# Exploring a minibinder against a DUF3168 domain-containing protein

The target is a DUF3168 domain-containing protein from Paenibacillaceae.

Target sequence: MIDYAAIRSAIVRPLSVALGIPVIMGDQTGKMPPYPFVTYKMTSPYLAPAHGVEDVENVDGGIRRTQEKQVEVVFSFTVHSRDADDAYQRCYALIEYFDFTGRDTLRGAGITVVEITNAQNRDVFLTVEYERRVGCDVRFRVVARSEMDEQFIEKTEIERS

Starting minibinder: NMSEEEYAKRFVKMNDRLFDVLDEYYEAKDNGEDGEIVEELLSRVQAAQSELFELIEEFQASQ

Predicted complex (target, then binder):
Amino acid sequence: MIDYAAIRSAIVRPLSVALGIPVIMGDQTGKMPPYPFVTYKMTSPYLAPAHGVEDVENVDGGIRRTQEKQVEVVFSFTVHSRDADDAYQRCYALIEYFDFTGRDTLRGAGITVVEITNAQNRDVFLTVEYERRVGCDVRFRVVARSEMDEQFIEKTEIERS
Amino acid sequence: NMSEEEYAKRFVKMNDRLFDVLDEYYEAKDNGEDGEIVEELLSRVQAAQSELFELIEEFQASQ
Repeated sequence: MIDYAAIRSAIVRPLSVALGIPVIMGDQTGKMPPYPFVTYKMTSPYLAPAHGVEDVENVDGGIRRTQEKQVEVVFSFTVHSRDADDAYQRCYALIEYFDFTGRDTLRGAGITVVEITNAQNRDVFLTVEYERRVGCDVRFRVVARSEMDEQFIEKTEIERS
Repeated sequence: NMSEEEYAKRFVKMNDRLFDVLDEYYEAKDNGEDGEIVEELLSRVQAAQSELFELIEEFQASQ
């Protein structure tokens, strides 16, 4: 089973630190963050996973079967700012994080960045003024590992990144 | 005035506290835990977010 809470935290927690601004999922708080901030949404939680690698080992009382799968998820990130140039600058900092400076941290958590879209204008007119929005989509590959003991005990384990 | 170094240290601490409670909140939702438990965790998330946002506002006002 894929632990979405752990995947979300492994991606978003270090991003927030790297950018020095809030990275949030919009609707959960009710309180507006101070500008600038980033919102995210998981837009494709499963892409068709490839067949995994299976291994079998002897254990007390039976055998242990393990399977490792790689699954892909897509996150949509949007920078919100009062200033358009600031929104672009911070979106490029986000892209730089996933493209380069953050790769080792993510790899240590079992997460690989597969693709990053170009920065896109996503401006919205709000009640009082335009909110400047620049965003991109990032596709990640995540390793998931499952175990099953055969001899009347069943165990499942998800490899975390 | 708050320095950039002090801000960064406090941001990391508050951001970590927020994500710790966010992880609990989303795990409880994913496991289908009782609505009262989920609402309590959400309240803790909102409190941690308010502290982080106040830190950010304090830093911005000092710049």

All structures and effects described here come from computation, and none has been measured experimentally.

## 1. What does p.Glu27Arg do in the binder's first helix?

Prediction: The mutant ranks higher than the starting design. Binder Glu27 only grazes target Ala5, whereas arginine forms a salt bridge with target Asp3. Reversing the charge probably helps by giving that acidic residue a positive partner. Binder Phe11 also gains contact with target Val17, and binder Phe19 with target Ser9. This mutant becomes the baseline.

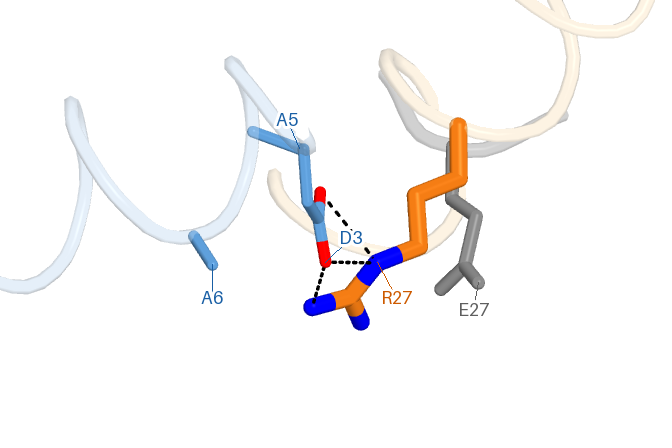
Close-up of p.Glu27Arg with target Asp3, Ala5 and Ala6, showing the old side chain in gray, the new one in orange and target residues in blue. Here and below, any dashes link polar atoms that lie close in one sampled model; some don't hold up in repeat predictions, and the text doesn't count them.

## 2. How does the first helix respond to p.Phe19Leu/p.Asp30Leu?

Prediction: The calculation strongly disfavors this pair. Binder Phe19 lies against target Ser9, Val12 and Arg13, but the smaller leucine reaches only Arg13. Binder Leu30 loses the aspartate's glancing contact with target Ala5.

New contacts appear at target Gln28 and Thr29, while hydrogen bonds to target Ser9 and the Arg13 backbone disappear. Poorer coverage of the target helix is a plausible cause, though either substitution could contribute. The baseline stays.

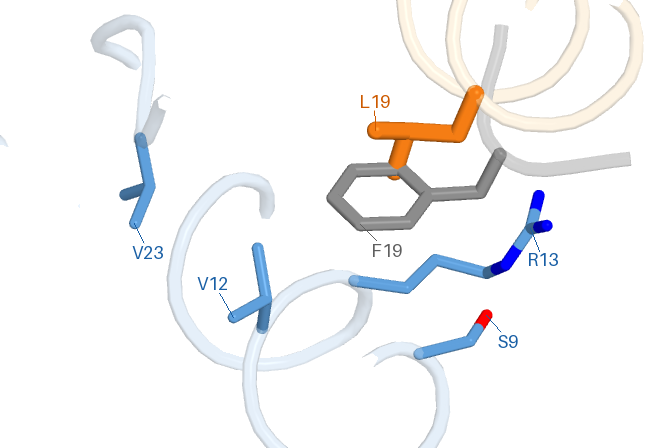
The p.Phe19Leu site with target Ser9, Val12, Arg13 and Val23.

## 3. Does p.Ser50Asp matter in the second helix?

Prediction: The ranking is essentially unchanged. Serine and aspartate both just brush target Lys31. An acid near a lysine might look promising, but no salt bridge forms in the model, and the substitution is not kept.

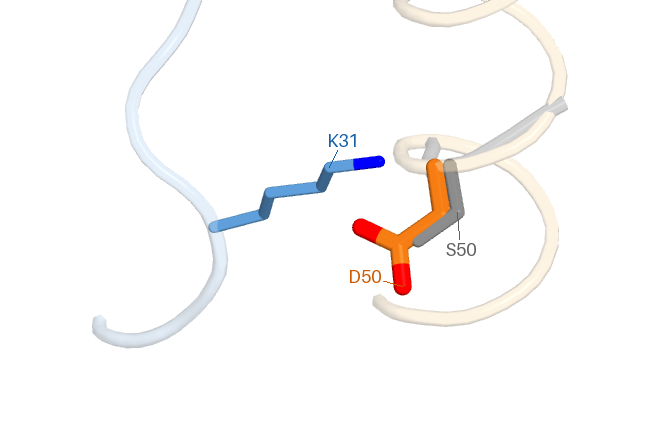
The p.Ser50Asp substitution beside target Lys31.

## 4. What follows from p.Phe53Leu/p.Glu57Ala?

Prediction: This mutant is expected to be a much weaker binder. Phe53, in the binder's second helix, nestles against target Pro22 and the loop running through Lys31, Met32, Pro33 and Pro34. Leucine retains the prolines but loses Lys31 and Met32.

One turn along, alanine gives up binder Glu57's salt bridge to target Lys31 and its packing against Pro34. Binder Gln60 also loses its hydrogen bond to the target Tyr35 backbone. The hold on this loop appears to loosen broadly, and neither substitution is retained.

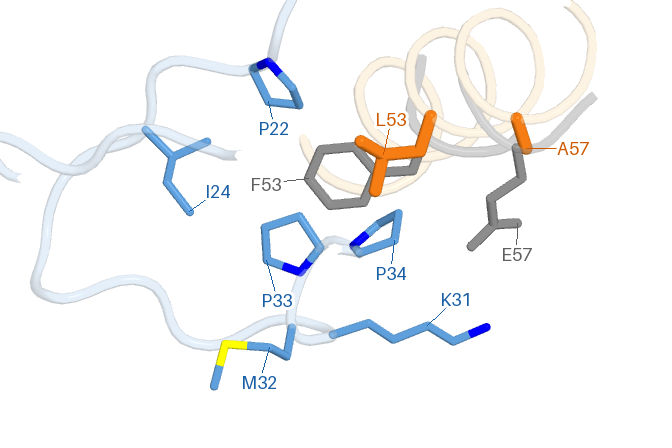
Close-up of p.Phe53Leu/p.Glu57Ala with target Pro22, Ile24 and Lys31 through Pro34.

## 5. Where does p.Phe19His/p.Asp20Ser rank?

Prediction: It ranks lower than the baseline. In the first helix, the smaller, more polar His19 keeps contact with target Val12 and Arg13 but loses Ser9. Binder Ser20 offers target Arg13 a hydrogen bond in place of a salt bridge, and binder Asp16 loses its bridge to that arginine too.

A new salt bridge between binder Asp30 and target Arg8 does not rescue the design. Reduced packing and weaker charge pairing may both matter, so the baseline stands without a single culprit identified.

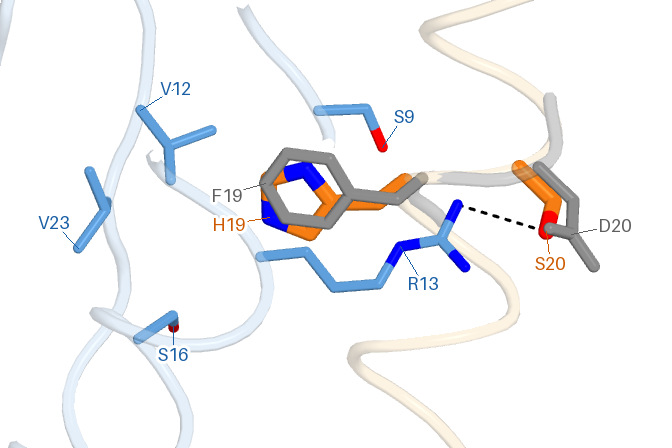
The p.Phe19His/p.Asp20Ser pair with target Ser9, Val12, Arg13, Ser16 and Val23.

## 6. What happens to the second helix with p.Ser50Gln/p.Phe53Ala?

Prediction: The mutant underperforms by a wide margin in silico. Binder Gln50, like the serine, hardly reaches target Lys31. Alanine at binder position 53 replaces the ring's broad packing with a faint touch on target Pro34.

Binder Phe11 and Leu52 pick up contact with target Pro22, without making up the difference. Removing the ring is the likelier cause, although it is not tested alone here. Both substitutions are dropped.

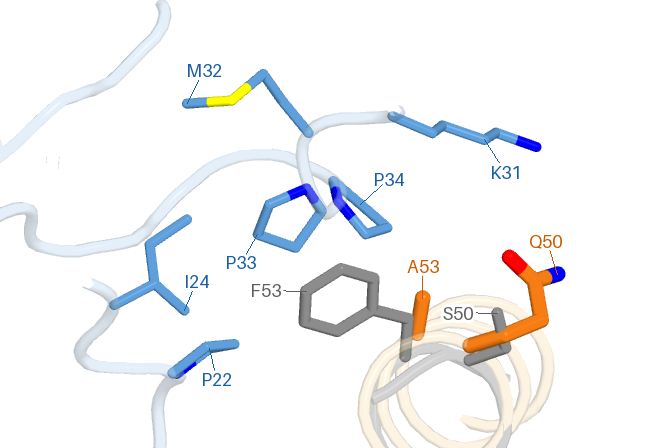
Close-up of p.Ser50Gln/p.Phe53Ala with target Pro22, Ile24 and Lys31 through Pro34.

## 7. How does p.Tyr26Phe/p.Phe53Leu compare with the baseline?

Prediction: The calculation disfavors it. Binder position 26, in the first helix, packs against target Arg8 and Met25 with or without the tyrosine hydroxyl. Binder Leu53, however, holds only target Pro22 and Pro33, letting go of Lys31, Met32 and Pro34. The contacts point toward position 53 as the problem, and the baseline is unchanged.

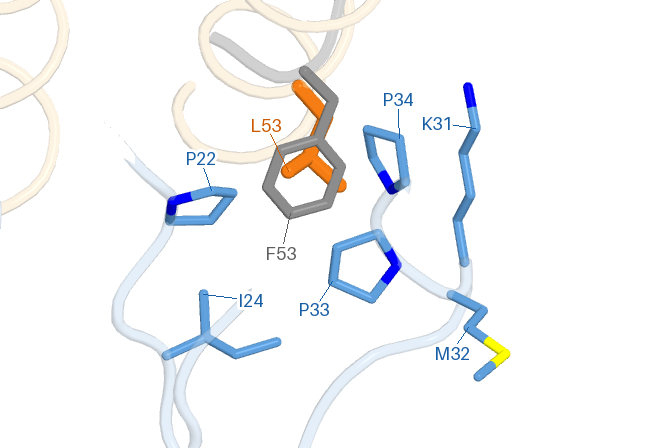
The p.Phe53Leu site with target Pro22, Ile24 and Lys31 through Pro34.

## 8. What is the effect of p.Phe19Trp/p.Gln49Lys?

Prediction: The mutant is about level with the baseline. Tryptophan preserves binder Phe19's contacts and extends to target Arg8 and Tyr40. In the second helix, Lys49 gives up the glutamine's hydrogen bond to target Gln28 and merely skims Thr29.

A gain and a loss may cancel, or both may be small. Position 19 seems to have room for a larger ring, but the pair is not carried forward.

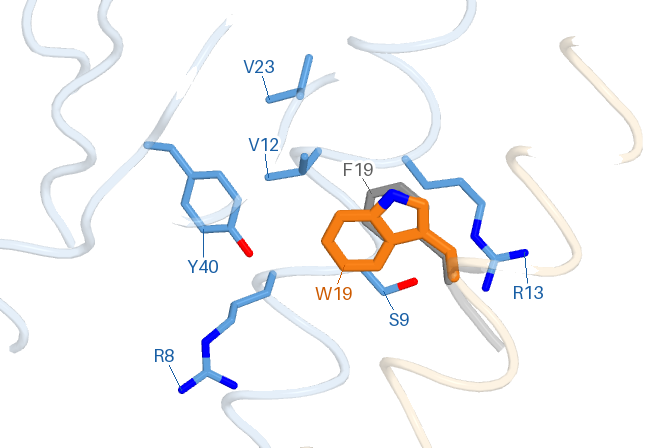
The p.Phe19Trp substitution with target Arg8, Ser9, Val12, Arg13, Val23 and Tyr40.

## 9. How does the binder fare with p.Tyr26Leu/p.Phe53Leu?

Prediction: It ranks far below the baseline. Binder Leu26 still meets target Arg8 and Met25, while Leu53 again holds only target Pro22 and Pro33. Binder Ile56 loses target Pro34, and binder Leu22 gains target Met25.

Mutant 7 shares Leu53 and falls less, suggesting that position 26 prefers an aromatic ring, at least in this background. A flat ring may cover the arginine and methionine better, though the contact partners alone do not show this. The baseline holds.

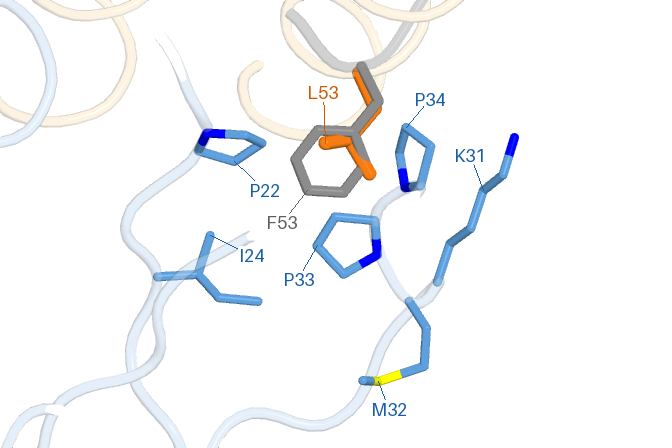
Close-up of p.Phe53Leu with target Pro22, Ile24 and Lys31 through Pro34.

## 10. Does p.Met14Phe/p.Glu33Asp shift the ranking?

Prediction: The calculation has no real preference. Binder position 14, in the first helix, and position 33, in the loop between the helices, make no lasting target contact before or after. The added ring and shortened acid apparently have nothing on the target to engage, and neither is adopted.

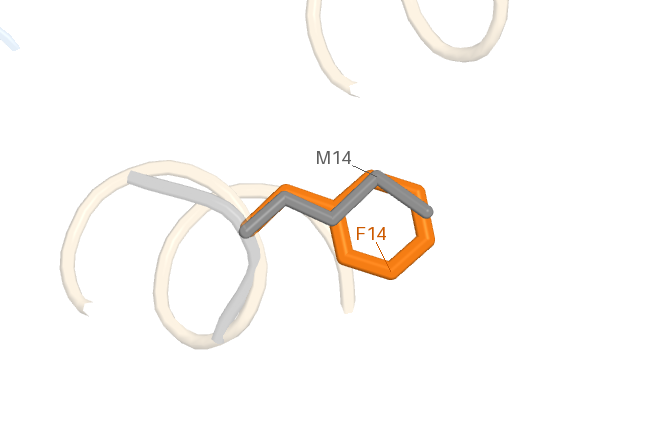
The p.Met14Phe site, with no target residue close enough to draw.

## 11. What comes of p.Glu5Lys?

Prediction: The mutant performs much like the baseline in silico. Near the start of the binder's first helix, neither glutamate nor lysine keeps contact with the target. Unlike the charge reversal at position 27, this one finds no partner, and it is left behind.

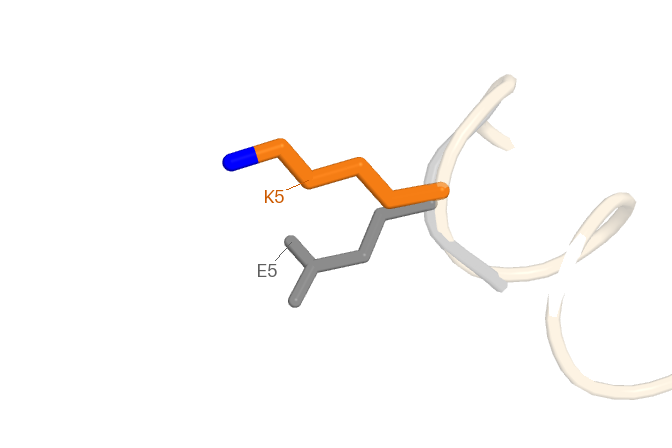
The p.Glu5Lys site, with no target residue within drawing range.

## 12. What does p.Phe53Leu do by itself?

Prediction: This mutant is expected to be a weaker binder. Leucine touches target Pro22, Lys31 and Pro33 but loses Met32 and Pro34. The isolated substitution shows that hydrophobicity alone is insufficient here. Aromatic faces pack well against proline rings, which probably explains the advantage of binder Phe53, and it stays in the baseline.

Mutant 7 suffers a similar drop, so its Phe26 seems to cost little. Mutants 4 and 9 fall further, implicating Ala57 and Leu26 when each accompanies Leu53.

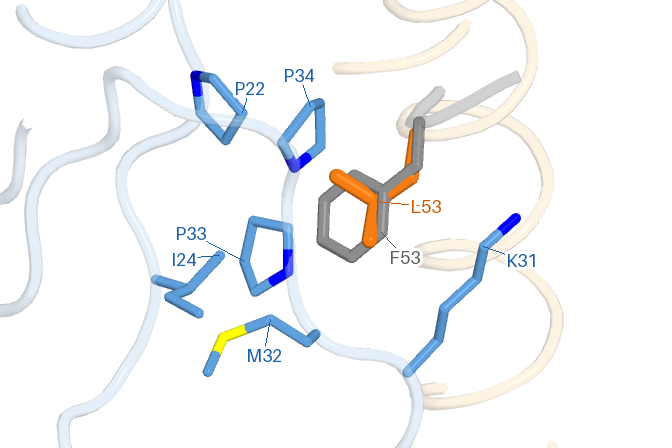
The p.Phe53Leu substitution with target Pro22, Ile24 and Lys31 through Pro34.

## 13. How does p.Glu54Met play out?

Prediction: The ranking hardly moves. Glu54, in the binder's second helix, only grazes target Lys31, and methionine makes no persistent contact. Despite sitting next to Phe53, this position seems to contribute little, and the baseline keeps its glutamate.

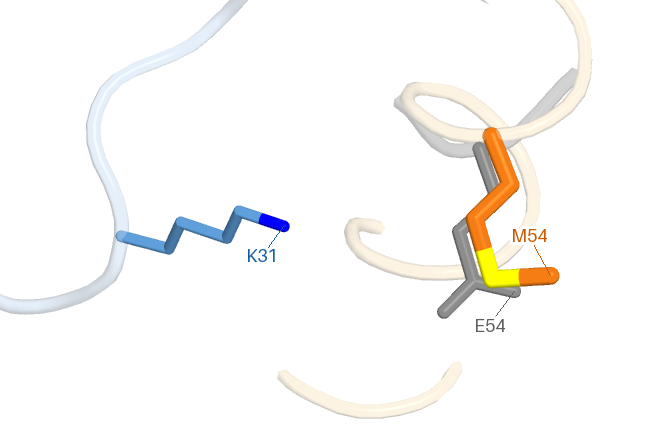
Close-up of p.Glu54Met with target Lys31.

## 14. What changes with p.Asp16Tyr/p.Glu57Gln?

Prediction: The pair underperforms in silico. In the first helix, Tyr16 rests against target Arg13 but loses the aspartate's salt bridge and backbone hydrogen bond. Binder Asp23 also loses its bridge to that arginine. In the second helix, Gln57 still packs against target Pro34 but cannot form a salt bridge with Lys31.

Each substitution removes an acid facing a positive target residue. That likely explains the decline, although their shares cannot be separated. Neither is kept.

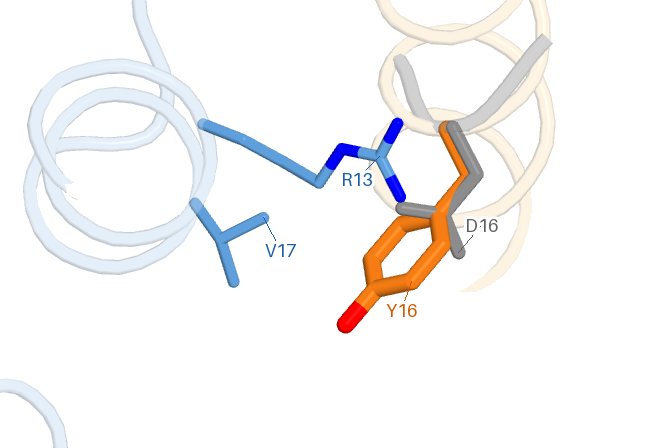
The p.Asp16Tyr site with target Arg13 and Val17.

## 15. How is p.Asp20Glu/p.Phe53Trp rated?

Prediction: It is neither favored nor disfavored. Binder Trp53 retains the phenylalanine's contacts, adds target Ile24 and donates a hydrogen bond to the target Lys31 backbone. Binder Glu20 keeps its negative charge yet loses contact with target Arg13, and binder Asp23's salt bridge goes too.

Better loop coverage may offset poorer charge pairing, but neither substitution is isolated. The result fits a preference for a large aromatic at position 53, and the baseline remains.

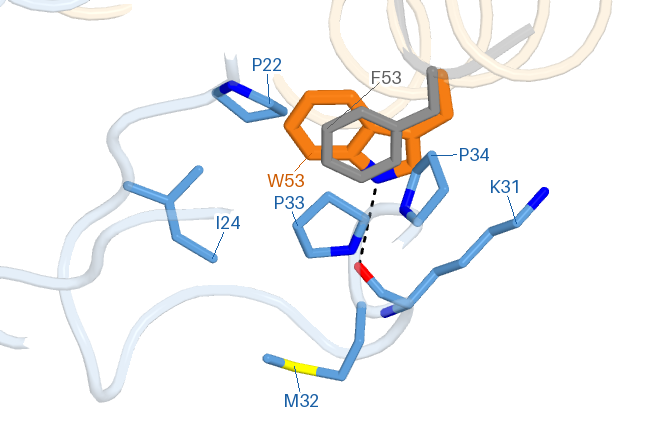
Close-up of p.Phe53Trp with target Pro22, Ile24 and Lys31 through Pro34.

## 16. What difference does p.Asn15Gln make?

Prediction: The mutant is expected to bind much more weakly. Asn15, in the binder's first helix, hydrogen bonds to target Ser16 and the Arg13 backbone. Glutamine keeps these bonds and adds packing against both residues.

Elsewhere, binder Phe11 loses target Val17, and binder Asp16 loses its backbone hydrogen bond with target Arg13, but these contacts do not explain so large a fall. Perhaps the extra methylene crowds a closely fitted site. Asparagine stays.

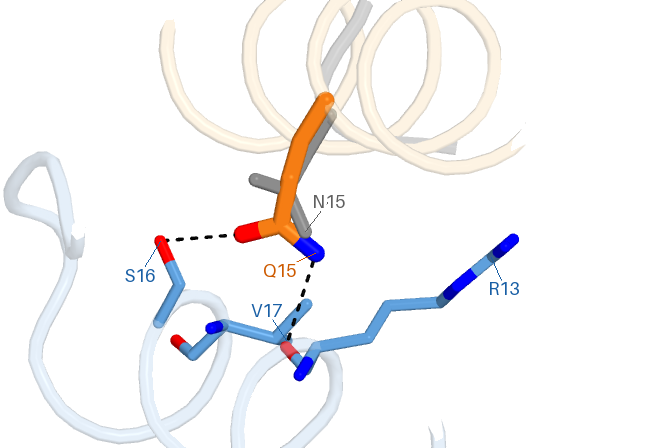
The p.Asn15Gln substitution with target Arg13, Ser16 and Val17.

## 17. Where does p.Leu22Phe/p.Gln60Arg land?

Prediction: It is heavily disfavored by the calculation. In the first helix, Phe22 loses leucine's marginal contact with target Gln28. Near the end of the second helix, Arg60 preserves glutamine's hydrogen bond to the target Tyr35 backbone. Binder Phe53 slips away from target Met32.

These modest contact changes leave the large penalty unexplained, and it cannot be assigned to either substitution. The baseline is retained.

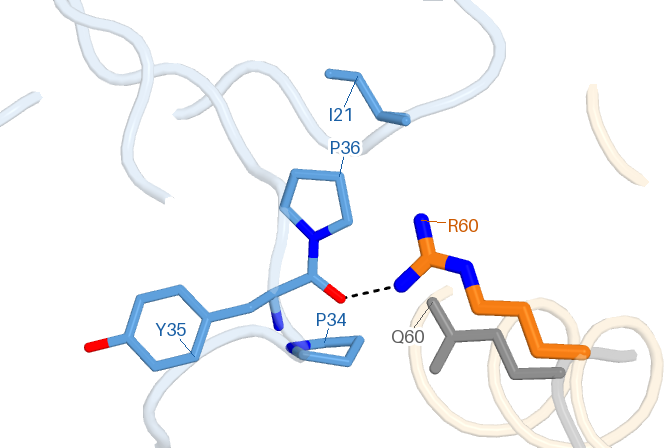
The p.Gln60Arg site with target Ile21, Pro34, Tyr35 and Pro36.

## 18. What results from p.Asn1Gly/p.Ile56Val?

Prediction: The mutant outperforms the baseline in silico. The binder's first residue makes no stable target contact as asparagine or glycine. In the second helix, Val56 keeps isoleucine's packing against target Pro22 and Pro34, while binder Phe53 now also reaches target Ile24.

The smaller valine may let the neighboring ring settle more closely, though a contribution from Gly1 cannot be excluded. Both substitutions join the baseline.

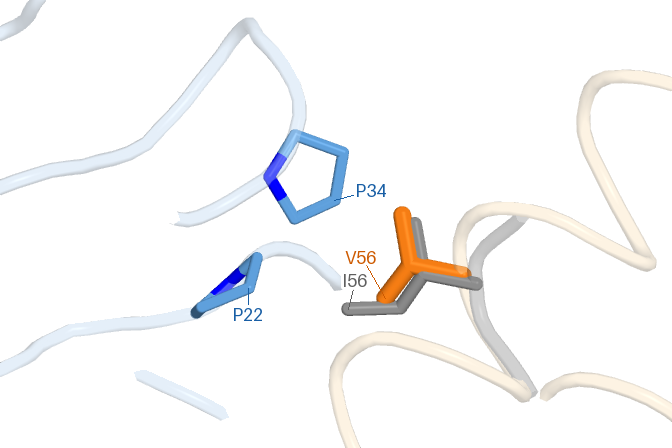
Close-up of p.Ile56Val with target Pro22 and Pro34.

## What does this target want from a binder?

The best design overall is mutant 18, carrying p.Asn1Gly/p.Glu27Arg/p.Ile56Val. It ranks higher than the starting design, and its interface is predicted with confidence.

Final sequence: GMSEEEYAKRFVKMNDRLFDVLDEYYRAKDNGEDGEIVEELLSRVQAAQSELFELVEEFQASQ

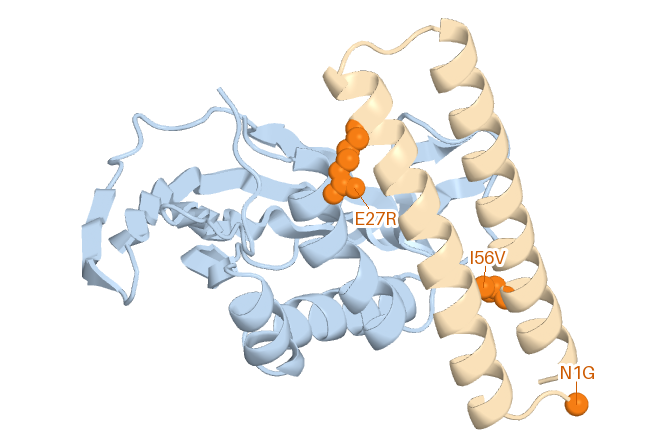
The final complex, with the target in pale blue, the binder in pale orange and side chains that differ from the start as orange spheres.

On the binder's first helix, the predictions favor short, polar Asn15 against target Arg13 and Ser16, and a large aromatic at position 19 over target Ser9, Val12 and Arg13. They also appear to prefer a ring at position 26 against target Arg8 and Met25. Binder Asp16, Asp20 and Asp23 supply negative charge around target Arg13, while Arg27 pairs with target Asp3. Binder Tyr7, Phe11 and Val12 engage the target from Ser16 to Ile21, but their preferences are untested.

On the second helix, the predictions favor a large aromatic at position 53 against target Pro22 and the loop from Lys31 to Pro34, with a compact hydrophobic residue such as valine at position 56. Binder Glu57 and Gln60 extend the interface to target Pro34 and Tyr35 and look worth keeping, though the evidence comes only from paired substitutions.

The calculations argue against lengthening Asn15, shrinking the rings at positions 19, 26 and 53, removing the acids that face target Arg13 and Lys31, or combining Phe22 with Arg60. The substitutions tried at binder positions 5, 14, 33 and 54, and aspartate at 50, offer no predicted benefit.